# Antibody swaps against NrdH-redoxin

Target, NrdH-redoxin from Bacteria: MAVHATLFTTPTCGYCRQAEEYLKRLDIPVKKRDISRDPRALEECQRRSGGSAVPVIVLKGKTIVGFDKARIDRILGIG

Starting antibody, heavy and light chains, each numbered straight along its own sequence: VH: DVQLVESGGGLVQPGGSRKLSCAASGFTFSDHSMHWVRQAPEKGLEWVAYISKNGRNKYYADTVKGRFTISRDNPKNTLFLQMTSLRSEDTAMYYCARDQYTEDEPWYGLDVWGAGTTVTVSS VL: DIQLTQSPASLAVSLGQRVTISCRASESVSSDGDNYLQWYQQKPGQPPKLLIYAASNLESGVPARFSGSGSGTDFSLNIHPVEEDDIAMYFCQQEFSIPWTFGGGTKLEIK

Structure prediction before any mutation:
């Protein structure tokens, strides 16, 4: 299966933009879920992360709270 | 055998209150967010309120904000709409509707609707 | 708030003809290749019924003569061939951004 990421985000989140850009540089498709406009996205983000802070990244079934590049690299086997 | 059944409608005077209920059966109620949607006579559909699966996140249309409260009792498979300060503009058929979205089937849309209950606000 | 404008407001067609109903959003209801636009059918005296979700996916049990297309701000519901059972109101709905909104509806009648 091709690897893809879900990114929980808001329009004003600078670290979310950085996370998206990093994942795209790794050729990983990113599906964005905007928690400010979409209550279902907010509810899922809260369940996965325990909070409402963004970014929250779901990658290969694992949840990453914040733009944690080292964790992304480990999950992808590149760090 | 998936079903939603609304009740509690009727005639009420302006400024009055009314609590609508929606009984759910045939599915795992606590897996789904729920909505109230209303339709005035010979008019279109207006979304009224949303409640998350666990009942903690609630959202309202501006036309009802501060006057209506959505709630749910998951053990009893029941959705509620508490209406207060009712106005003639609130006269409508009120539908409860199931949100089809789940984390495993992540598509939006209101896939199950009740038959509705009518609230008439008249002096 | 995202406004949805449907056209036409009403139409009457002969059995077997093609009907196209338009829904235009005041701002995009699409993101990352996903369309947050649904179509509902409401027959007289009945609640609405979901026909199409995500602009183009047929809900289970909906006849294949219904189809949906579009993205961004412009969407269409197509019915071909039109049958007598299709006499109804048709509504589009966006679930891209709160508050969720419906189009004003299109009344379909058979000549």
């Amino acid at each position: 299966m091709a690897v893809h990421a879900t990114l929980f985000t808001t329009p004003t989140c600078g670290y979310c933009r950085q996370a998206e850009e990093y994942l795209k540089r790794l050729d990983i498709p990113v599906k964005k879920r905007d928690i400010s406009r979409d209550p279902r996205a907010l509810e899922e983000c809260q369940r996965r992360s325990g909070g409402s802070a963004v970014p929250v990244i779901v990658l290969k079934g694992k949840t990453i709270v914040g733009f944690d590049k080292a964790r992304i690299d480990r999950i992808l086997g590149i760090g | 055998d998936v079903q939603l059944v609304e009740s509690g409608g009727g005639l009420v005077q302006p400024g009055g209150s009314r609590k609508l209920s929606c009984a759910a059966s045939g599915f795992t109620f606590s897996d789904h967010s729920m909505h109230w949607v209303r339709q005035a006579p010979e008019k279109g559909l207006e979304w009224v309120a949303y409640i998350s699966k666990n009942g903690r996140n609630k959202y309202y249309a501006d036309t009802v904000k501060g006057r209506f409260t959505i709630s749910r009792d998951n053990p009893k498979n029941t959705l509620f709409l508490q209406m207060t300060s009712l106005r003639s503009e609130d006269t409508a058929m009120y539908y409860c509707a199931r949100d089809q979205y789940t984390e495993d089937e992540p598509w939006y849309g209101l896939d199950v609707w009740g038959a509705g209950t009518t609230v008439t606000v008249s002096s | 708030d995202i406004q949805l404008t449907q056209s036409p407001a009403s139409l009457a067609v002969s059995l077997g003809q093609r009907v196209t109903i338009s829904c235009r959003a005041s701002e995009s209801v699409s993101s990352d290749g996903d369309n947050y636009l649904q179509w509902y059918q409401q027959k007289p005296g009945q609640p609405p019924k979901l026909l199409i979700y995500a602009a183009s996916n047929l809900e289970s049990g909906v006849p294949a003569r219904f189809s949906g297309s579009g993205s961004g701000t412009d969407f269409s519901l197509n019915i071909h061939p039109v049958e007598e059972d299709d006499i109804a109101m048709y509504f589009c709905q966006q679930e891209f951004s709160i508050p969720w909104t419906f189009g004003g509806g299109t009344k379909l009648e058979i000549k």

Every structure and every binding outcome described here is computed, and none has been measured.

## Heavy N57Q/light S31D

Does the heavy N57Q/light S31D variant bind the target less well than the best design so far, which here is the starting antibody?

No, it is predicted to bind just as well, and the starting antibody stays in place. Heavy N57, in CDR-H2, hydrogen-bonds to the target's Q46; Q57 gives that up and lies against L42 instead. Light S31, in CDR-L1, has only a light touch on R37, and D31 holds no lasting contact. One modest contact is traded for another, which may be why little changes.

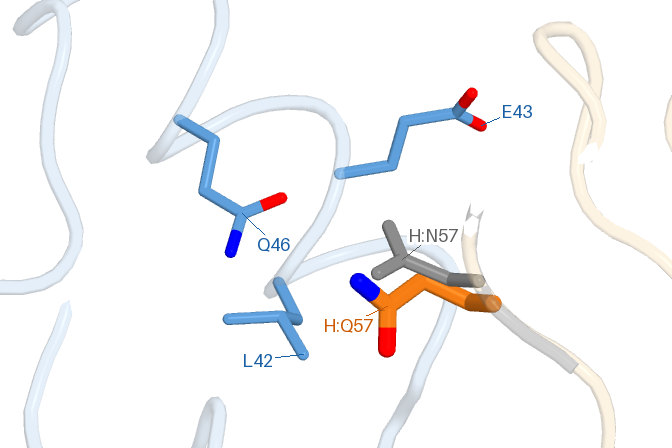
Heavy N57Q, with the old side chain gray, the new one orange and target residues L42, E43 and Q46 blue. Here and below, any dashes link polar atoms that lie close in one sampled model; the text goes by what most predictions agree on, which may be fewer bonds.

## Heavy D99K/light F96L

Does the heavy D99K/light F96L variant lose affinity for the target?

Yes, a large loss is predicted, and neither swap is kept. Heavy D99, in CDR-H3, forms a salt bridge with the target's R40. Light F96, in CDR-L3, lies against R37 and hydrogen-bonds to it through its own backbone. The variant's modelled position is too uncertain to read new contacts from. Lysine would put a positive charge where D99 meets a positive arginine, a probable part of the trouble, though the light swap could share the blame.

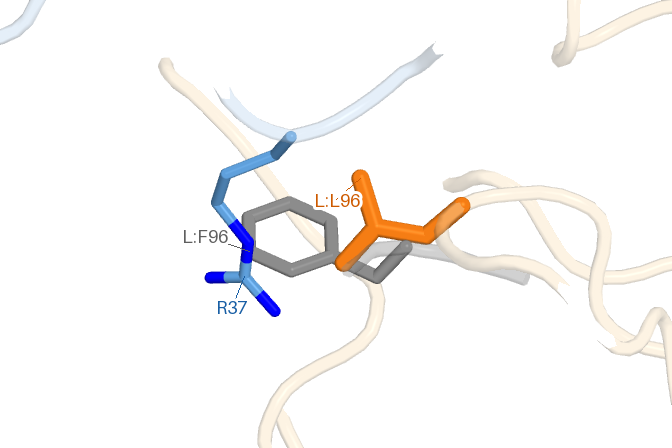
Light F96L, shown with target residue R37.

## Heavy H32R/light S31E

Is heavy H32R/light S31E likely to strengthen binding?

Yes, likely: the prediction is plainly better, and both swaps are carried forward. Heavy position 32, in CDR-H1, has no lasting contact before or after. At light 31, serine's faint touch on the target's R37 becomes a glutamate salt bridge, with K32 also in contact. Nearby, light D32 gains a salt bridge with K32, and light Y36 a hydrogen bond to K31. Negative charge facing this positive patch probably helps, but the two swaps were not tested apart.

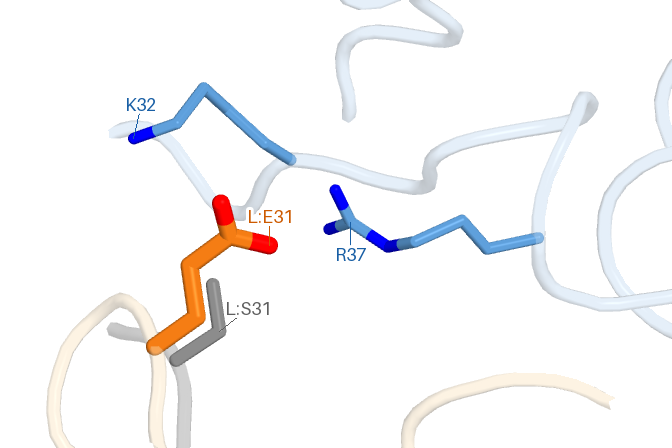
Light S31E, shown with target residues K32 and R37.

## Heavy Y101L/light D32Q

Does the heavy Y101L/light D32Q variant bind the target less well than the best design so far?

Yes, far less well by prediction, so the best design is unchanged. Heavy Y101, in CDR-H3, hydrogen-bonds to the target's R33 and E44 and rests on R40. Light D32 pairs its charge with K32 and bonds to that residue's backbone, despite sitting near the like-charged E20. No reliable position emerges for the variant, so its contacts are unknown. Leucine's side chain cannot hydrogen-bond and glutamine carries no charge; either loss may matter.

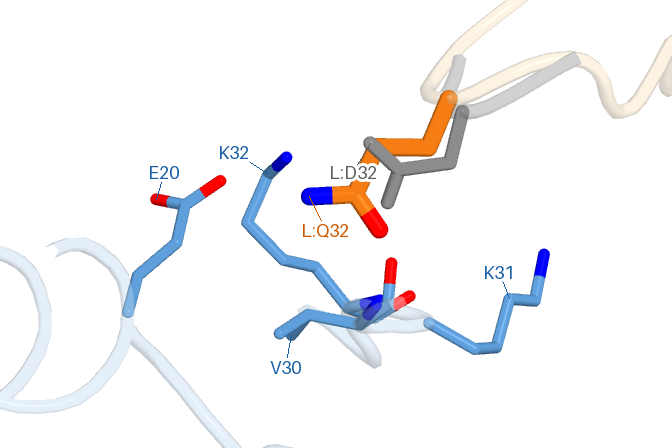
Light D32Q, laid onto the earlier design's pose, with target residues E20, V30, K31 and K32.

## Heavy Y59G/D99E/Y108R

Does the heavy Y59G/D99E/Y108R variant lose affinity for the target?

Yes, a great deal of affinity is predicted to be lost, and all three swaps are dropped. Heavy Y59, in CDR-H2, rests on the target's P39. D99 is salt-bridged to R40, while Y108, in CDR-H3, bonds to R33 and D38 and lies against D38 and R40. The variant again has no trustworthy modelled position. Y108R places a positive charge near two arginines, a plausible source of repulsion. D99E keeps its charge, so this result says little about that swap alone.

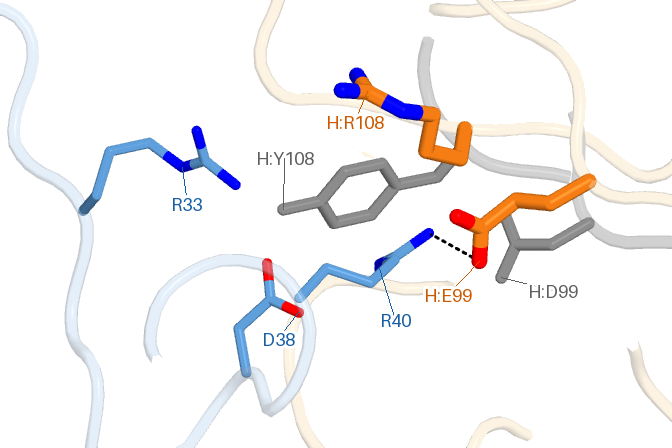
Heavy Y108R and heavy D99E, shown with target residues R33, D38 and R40.

## Heavy N57K/Y108A

Is heavy N57K/Y108A likely to strengthen binding?

No, it probably weakens it, and the best design so far stands. K57 loses the hydrogen bond to the target's Q46 and only grazes L42. A108 loses the bonds to R33 and D38, keeping a slight touch on R40. Heavy Y50 now reaches R40, E103 pairs with R48 and P106 meets R33, but light Y36 and I98 lose their hydrogen bonds to K31 and R37. Alanine is probably too small to replace tyrosine's contacts.

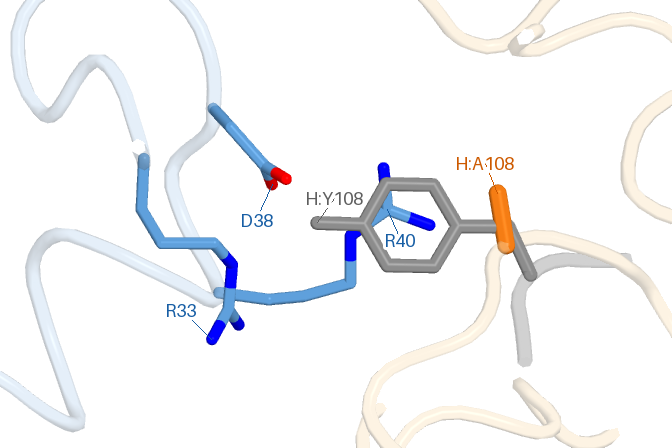
Heavy Y108A, shown with target residues R33, D38 and R40.

## Light E31S/Y36F/S97T

Does the light E31S/Y36F/S97T variant bind the target less well than the best design so far?

Yes, less well by prediction, so E31, Y36 and S97 remain. S31 gives up the salt bridge with the target's R37 and the contact with K32. F36 no longer hydrogen-bonds to K31, and T97, in CDR-L3, touches R37 more weakly than serine does. Light D32 also loses both its links to K32, and heavy E103 its contact with R47. Removing the negative charge at light 31 is a likely contributor, although three swaps share the result.

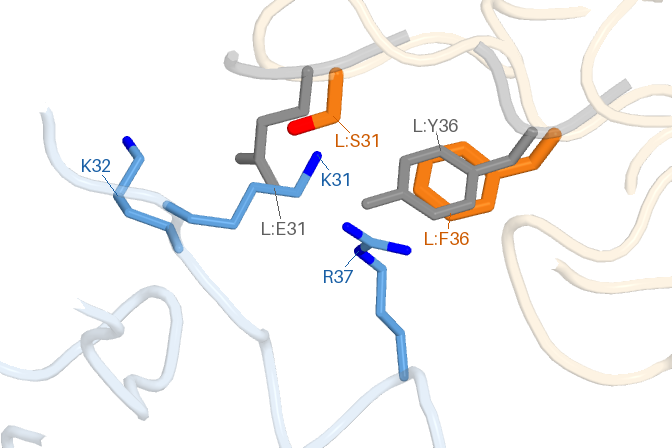
Light E31S and light Y36F, shown with target residues K31, K32 and R37.

## Heavy K53T/light F96Y/light W100Y

Does the heavy K53T/light F96Y/light W100Y variant lose affinity for the target?

No, it is predicted to gain affinity, and all three swaps are carried forward. In the design being changed, heavy K53, in CDR-H2, has no lasting contact; T53 hydrogen-bonds to the target's E43 through both backbone and side chain. Light Y96 still lies against R37 and adds a backbone hydrogen bond. Light Y100 exchanges W100's contact with P39 for a hydrogen bond to R40. Heavy N54 also gains a backbone bond to E43.

There are costs: heavy E103 leaves R47, heavy Y108 loses its bond to R33, and light D32 its bond to K32's backbone. The new polar contacts probably outweigh them, but no single swap can claim the gain.

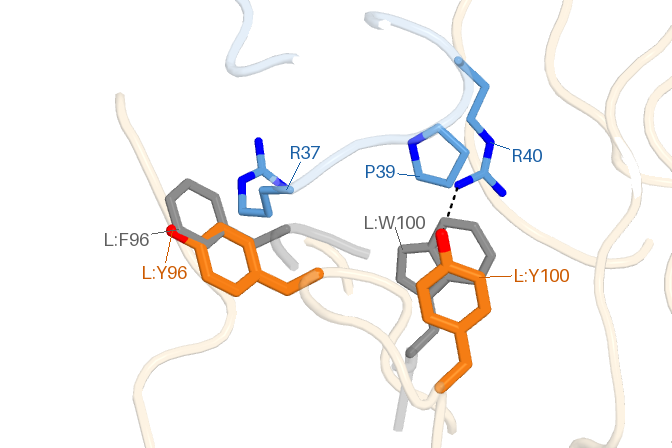
Light W100Y and light F96Y, shown with target residues R37, P39 and R40.

## Heavy E103Y/Y108W

Is heavy E103Y/Y108W likely to strengthen binding?

No, it probably weakens it severely, and the best design so far is kept. Heavy E103, in CDR-H3, sits uncomfortably near the target's like-charged E44 but forms a salt bridge with R47. Y103 still rests on E44, without the salt bridge. W108 stays against R40 but loses the hydrogen bond and contact with D38. Tyrosine has no negative charge to offer R47, which may explain part of the drop.

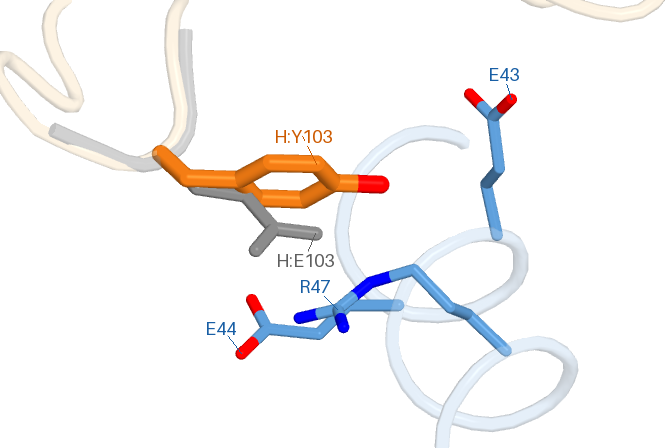
Heavy E103Y, shown with target residues E43, E44 and R47.

## Heavy D99Q/light Y96F/light I98V

Does the heavy D99Q/light Y96F/light I98V variant bind the target less well than the best design so far?

Yes, far less well by prediction, and none of the swaps is kept. Q99 still lies against the target's R40, but the salt bridge is gone. F96 retains both of Y96's contacts with R37, and V98, in CDR-L3, still rests on P39. The whole modelled pose shifts: heavy Y101 loses R33 and R40, and N54 loses E43, while heavy Y50 picks up R40 and E43 and light D32 meets K31. Losing the negative charge opposite R40 is a reasonable suspect, not a proven one.

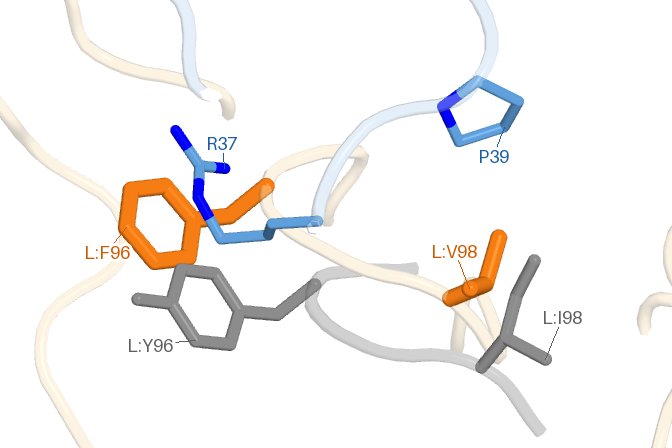
Light Y96F and light I98V, shown with target residues R37 and P39.

## Heavy N54S/W107Y

Does the heavy N54S/W107Y variant lose affinity for the target?

No, a gain in affinity is predicted, and both swaps are carried forward. Heavy S54, in CDR-H2, keeps the backbone hydrogen bond to the target's E43 and adds one from its side chain. Position 107, in CDR-H3, has no lasting contact either way. Around them, S52 bonds to and touches E43, and R56 forms a salt bridge with it, while T53 keeps only its side-chain bond. The new charge pairing with E43 probably helps, though the pair of swaps leaves the credit open.

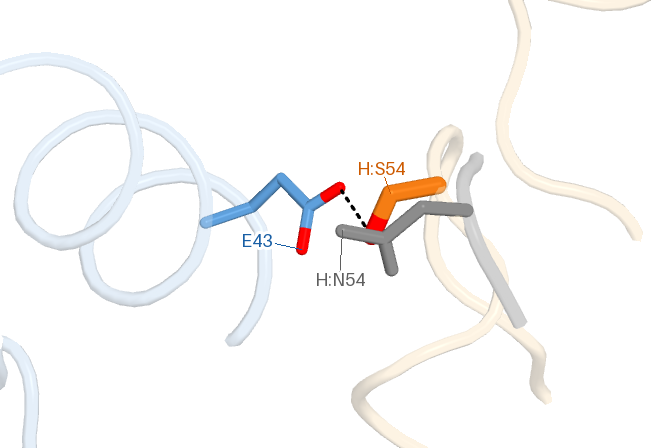
Heavy N54S, shown with target residue E43.

## Heavy Y50L/heavy Y108L/light D34Q

Is heavy Y50L/heavy Y108L/light D34Q likely to strengthen binding?

No, it probably weakens it, so all three swaps are set aside. Heavy L50, in CDR-H2, still rests on the target's P39, as tyrosine does. L108 loses the hydrogen bond to D38 and most of its contact with R40. Light Q34, in CDR-L1, loses D34's salt bridge with K31, and light Y100 lets go of R40. Replacing polar and charged groups with ones that cannot make the same bonds probably hurts here, but the shares are unknown.

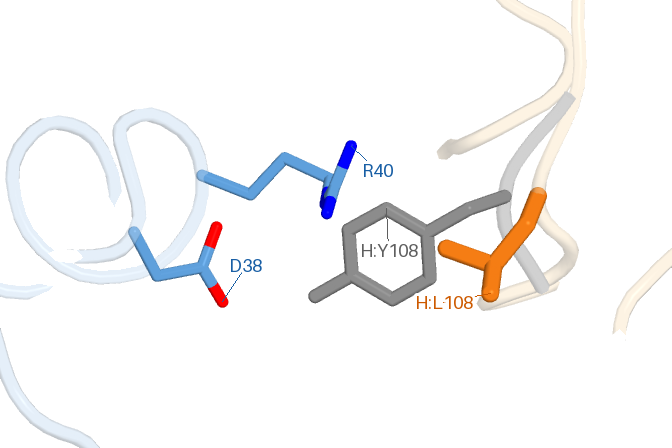
Heavy Y108L, shown with target residues D38 and R40.

## Heavy Y59K/heavy Y101K/light Y36W

Does the heavy Y59K/heavy Y101K/light Y36W variant bind the target less well than the best design so far?

Yes, far less well by prediction, and the best design so far does not change. Heavy Y59 rests on the target's P39, and Y101 hydrogen-bonds to R33 and lies against R40. Light Y36 now has only a faint touch on R37. The variant's placement cannot be trusted, so no replacement contacts can be described. K101 would bring positive charge towards two arginines, a likely problem in this step.

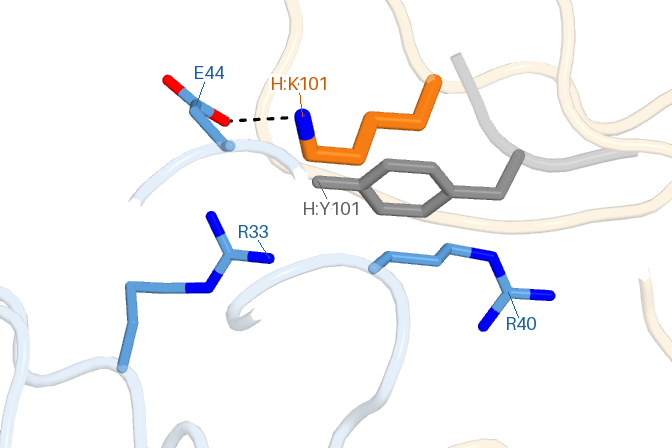
Heavy Y101K, shown with target residues R33, R40 and E44.

## Heavy S54N/heavy N57V/light Y96F

Does the heavy S54N/heavy N57V/light Y96F variant lose affinity for the target?

Yes, a large loss is predicted, and the three swaps are rejected. N54 keeps both kinds of hydrogen bond to the target's E43, and F96 keeps its contacts with R37. V57 lies against P39 and L42 but loses N57's bonds to E43 and Q46. Heavy R56 also loses its salt bridge with E43 and its contact with Q46, while T53 and Y101 make small gains. Valine's side chain cannot hydrogen-bond, which probably accounts for some of the loss.

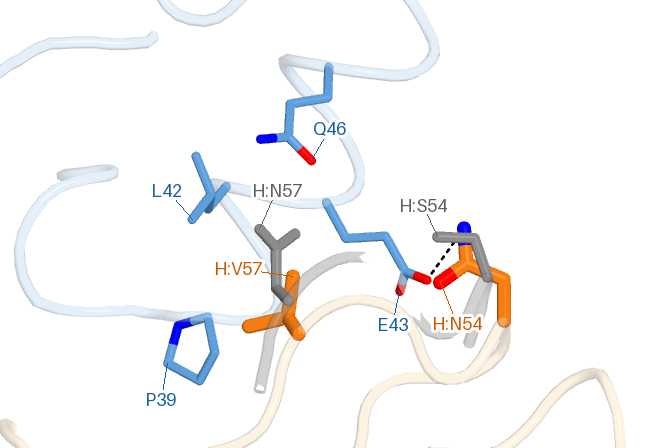
Heavy N57V and heavy S54N, shown with target residues P39, L42, E43 and Q46.

## Heavy N57D/heavy Y108H/light Y96L

Is heavy N57D/heavy Y108H/light Y96L likely to strengthen binding?

No, it probably weakens it, and nothing is carried forward. D57 loses the hydrogen bonds to the target's E43 and Q46, leaving slight touches on L42 and Q46. H108 keeps its bond to D38 and its place against R40, but no longer rests on D38. L96 still lies against R37, without the backbone bond. T53 regains contacts with E43 as S52 and R56 lose theirs, and Y50 reaches R40. An acid at 57 near the acidic E43 is probably unfavorable.

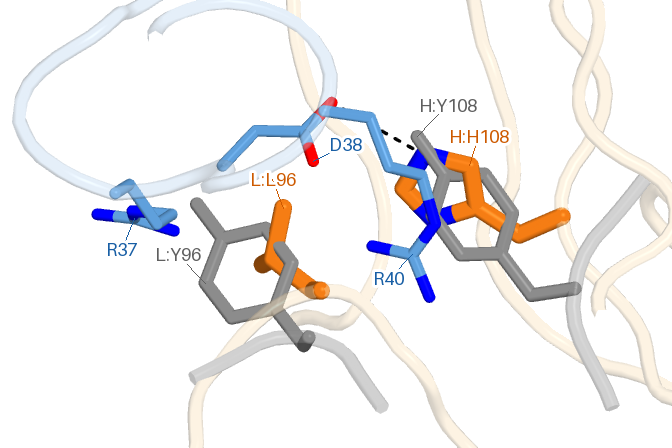
Heavy Y108H and light Y96L, shown with target residues R37, D38 and R40.

## Heavy S33A/Q100L

Does the heavy S33A/Q100L variant bind the target less well than the best design so far?

No, just as well by prediction, so the best design keeps S33 and Q100. Neither position, one in CDR-H1 and the other in CDR-H3, has a lasting target contact before or after. With no contact at stake, a neutral result is unsurprising.

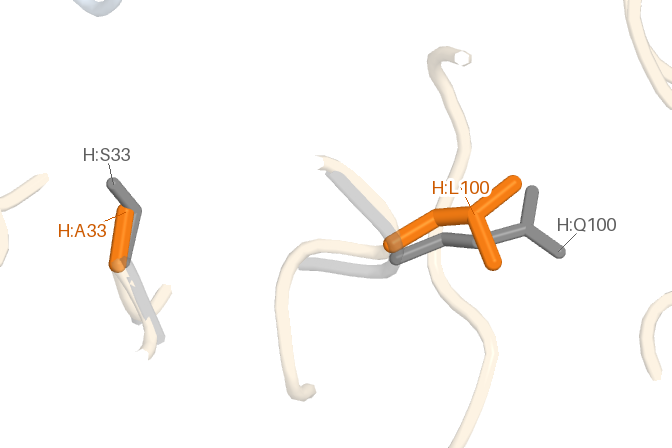
Heavy S33A and heavy Q100L, with no target residue close enough to be drawn.

## The best design overall

Which design comes out on top? It is the one carrying heavy H32R/K53T/N54S/W107Y and light S31E/F96Y/W100Y, predicted to bind far better than the starting antibody.

Best design, heavy and light chains: VH: DVQLVESGGGLVQPGGSRKLSCAASGFTFSDRSMHWVRQAPEKGLEWVAYISTSGRNKYYADTVKGRFTISRDNPKNTLFLQMTSLRSEDTAMYYCARDQYTEDEPYYGLDVWGAGTTVTVSS VL: DIQLTQSPASLAVSLGQRVTISCRASESVSEDGDNYLQWYQQKPGQPPKLLIYAASNLESGVPARFSGSGSGTDFSLNIHPVEEDDIAMYFCQQEYSIPYTFGGGTKLEIK

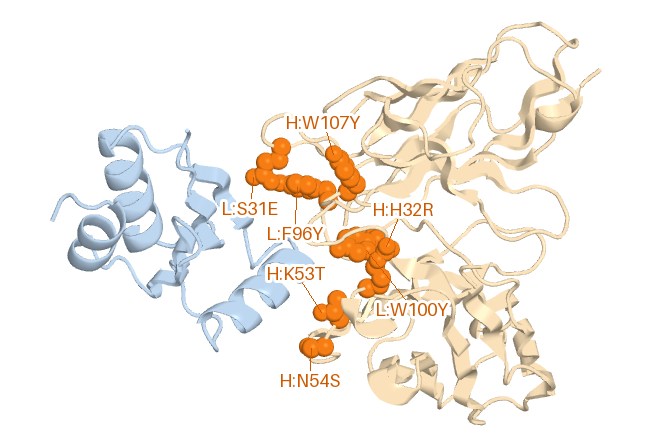
The whole complex, with the target pale blue, the binder pale orange and the side chains that differ from the start as orange spheres.

## What this target wants from a binder

Which positions carry the interface? The target offers a basic patch (K31, K32, R33, R37, R40, R47), with acidic E43 and E44 and the nonpolar P39 and L42 beside it. The predictions favor acids facing the basic residues: heavy D99 and E103, and light E31 and D34. Every replacement tried at heavy 99 and 103 falls far behind, though always alongside other swaps.

What belongs at the tyrosine positions? Heavy Y108 seems best left alone: R, A, W, L and H all appear in weaker variants, even though histidine keeps the bond to D38. Heavy Y59 and Y101 also look worth keeping. Light 96 favors an aromatic residue, and tyrosine appears in the better designs, but its advantage over phenylalanine is not isolated.

What suits E43? Small hydroxyl side chains at heavy 52, 53 and 54, with R56 nearby, fit the best prediction. N57 adds hydrogen bonds there; K, V and D at that position all come with losses, while Q was neutral in the starting design.

What should be avoided? Positive charge facing the arginines, loss of the acids that pair with them, and nonpolar swaps where a side chain hydrogen-bonds. Because nearly every step combined swaps, these are leanings in the predictions, not settled rules.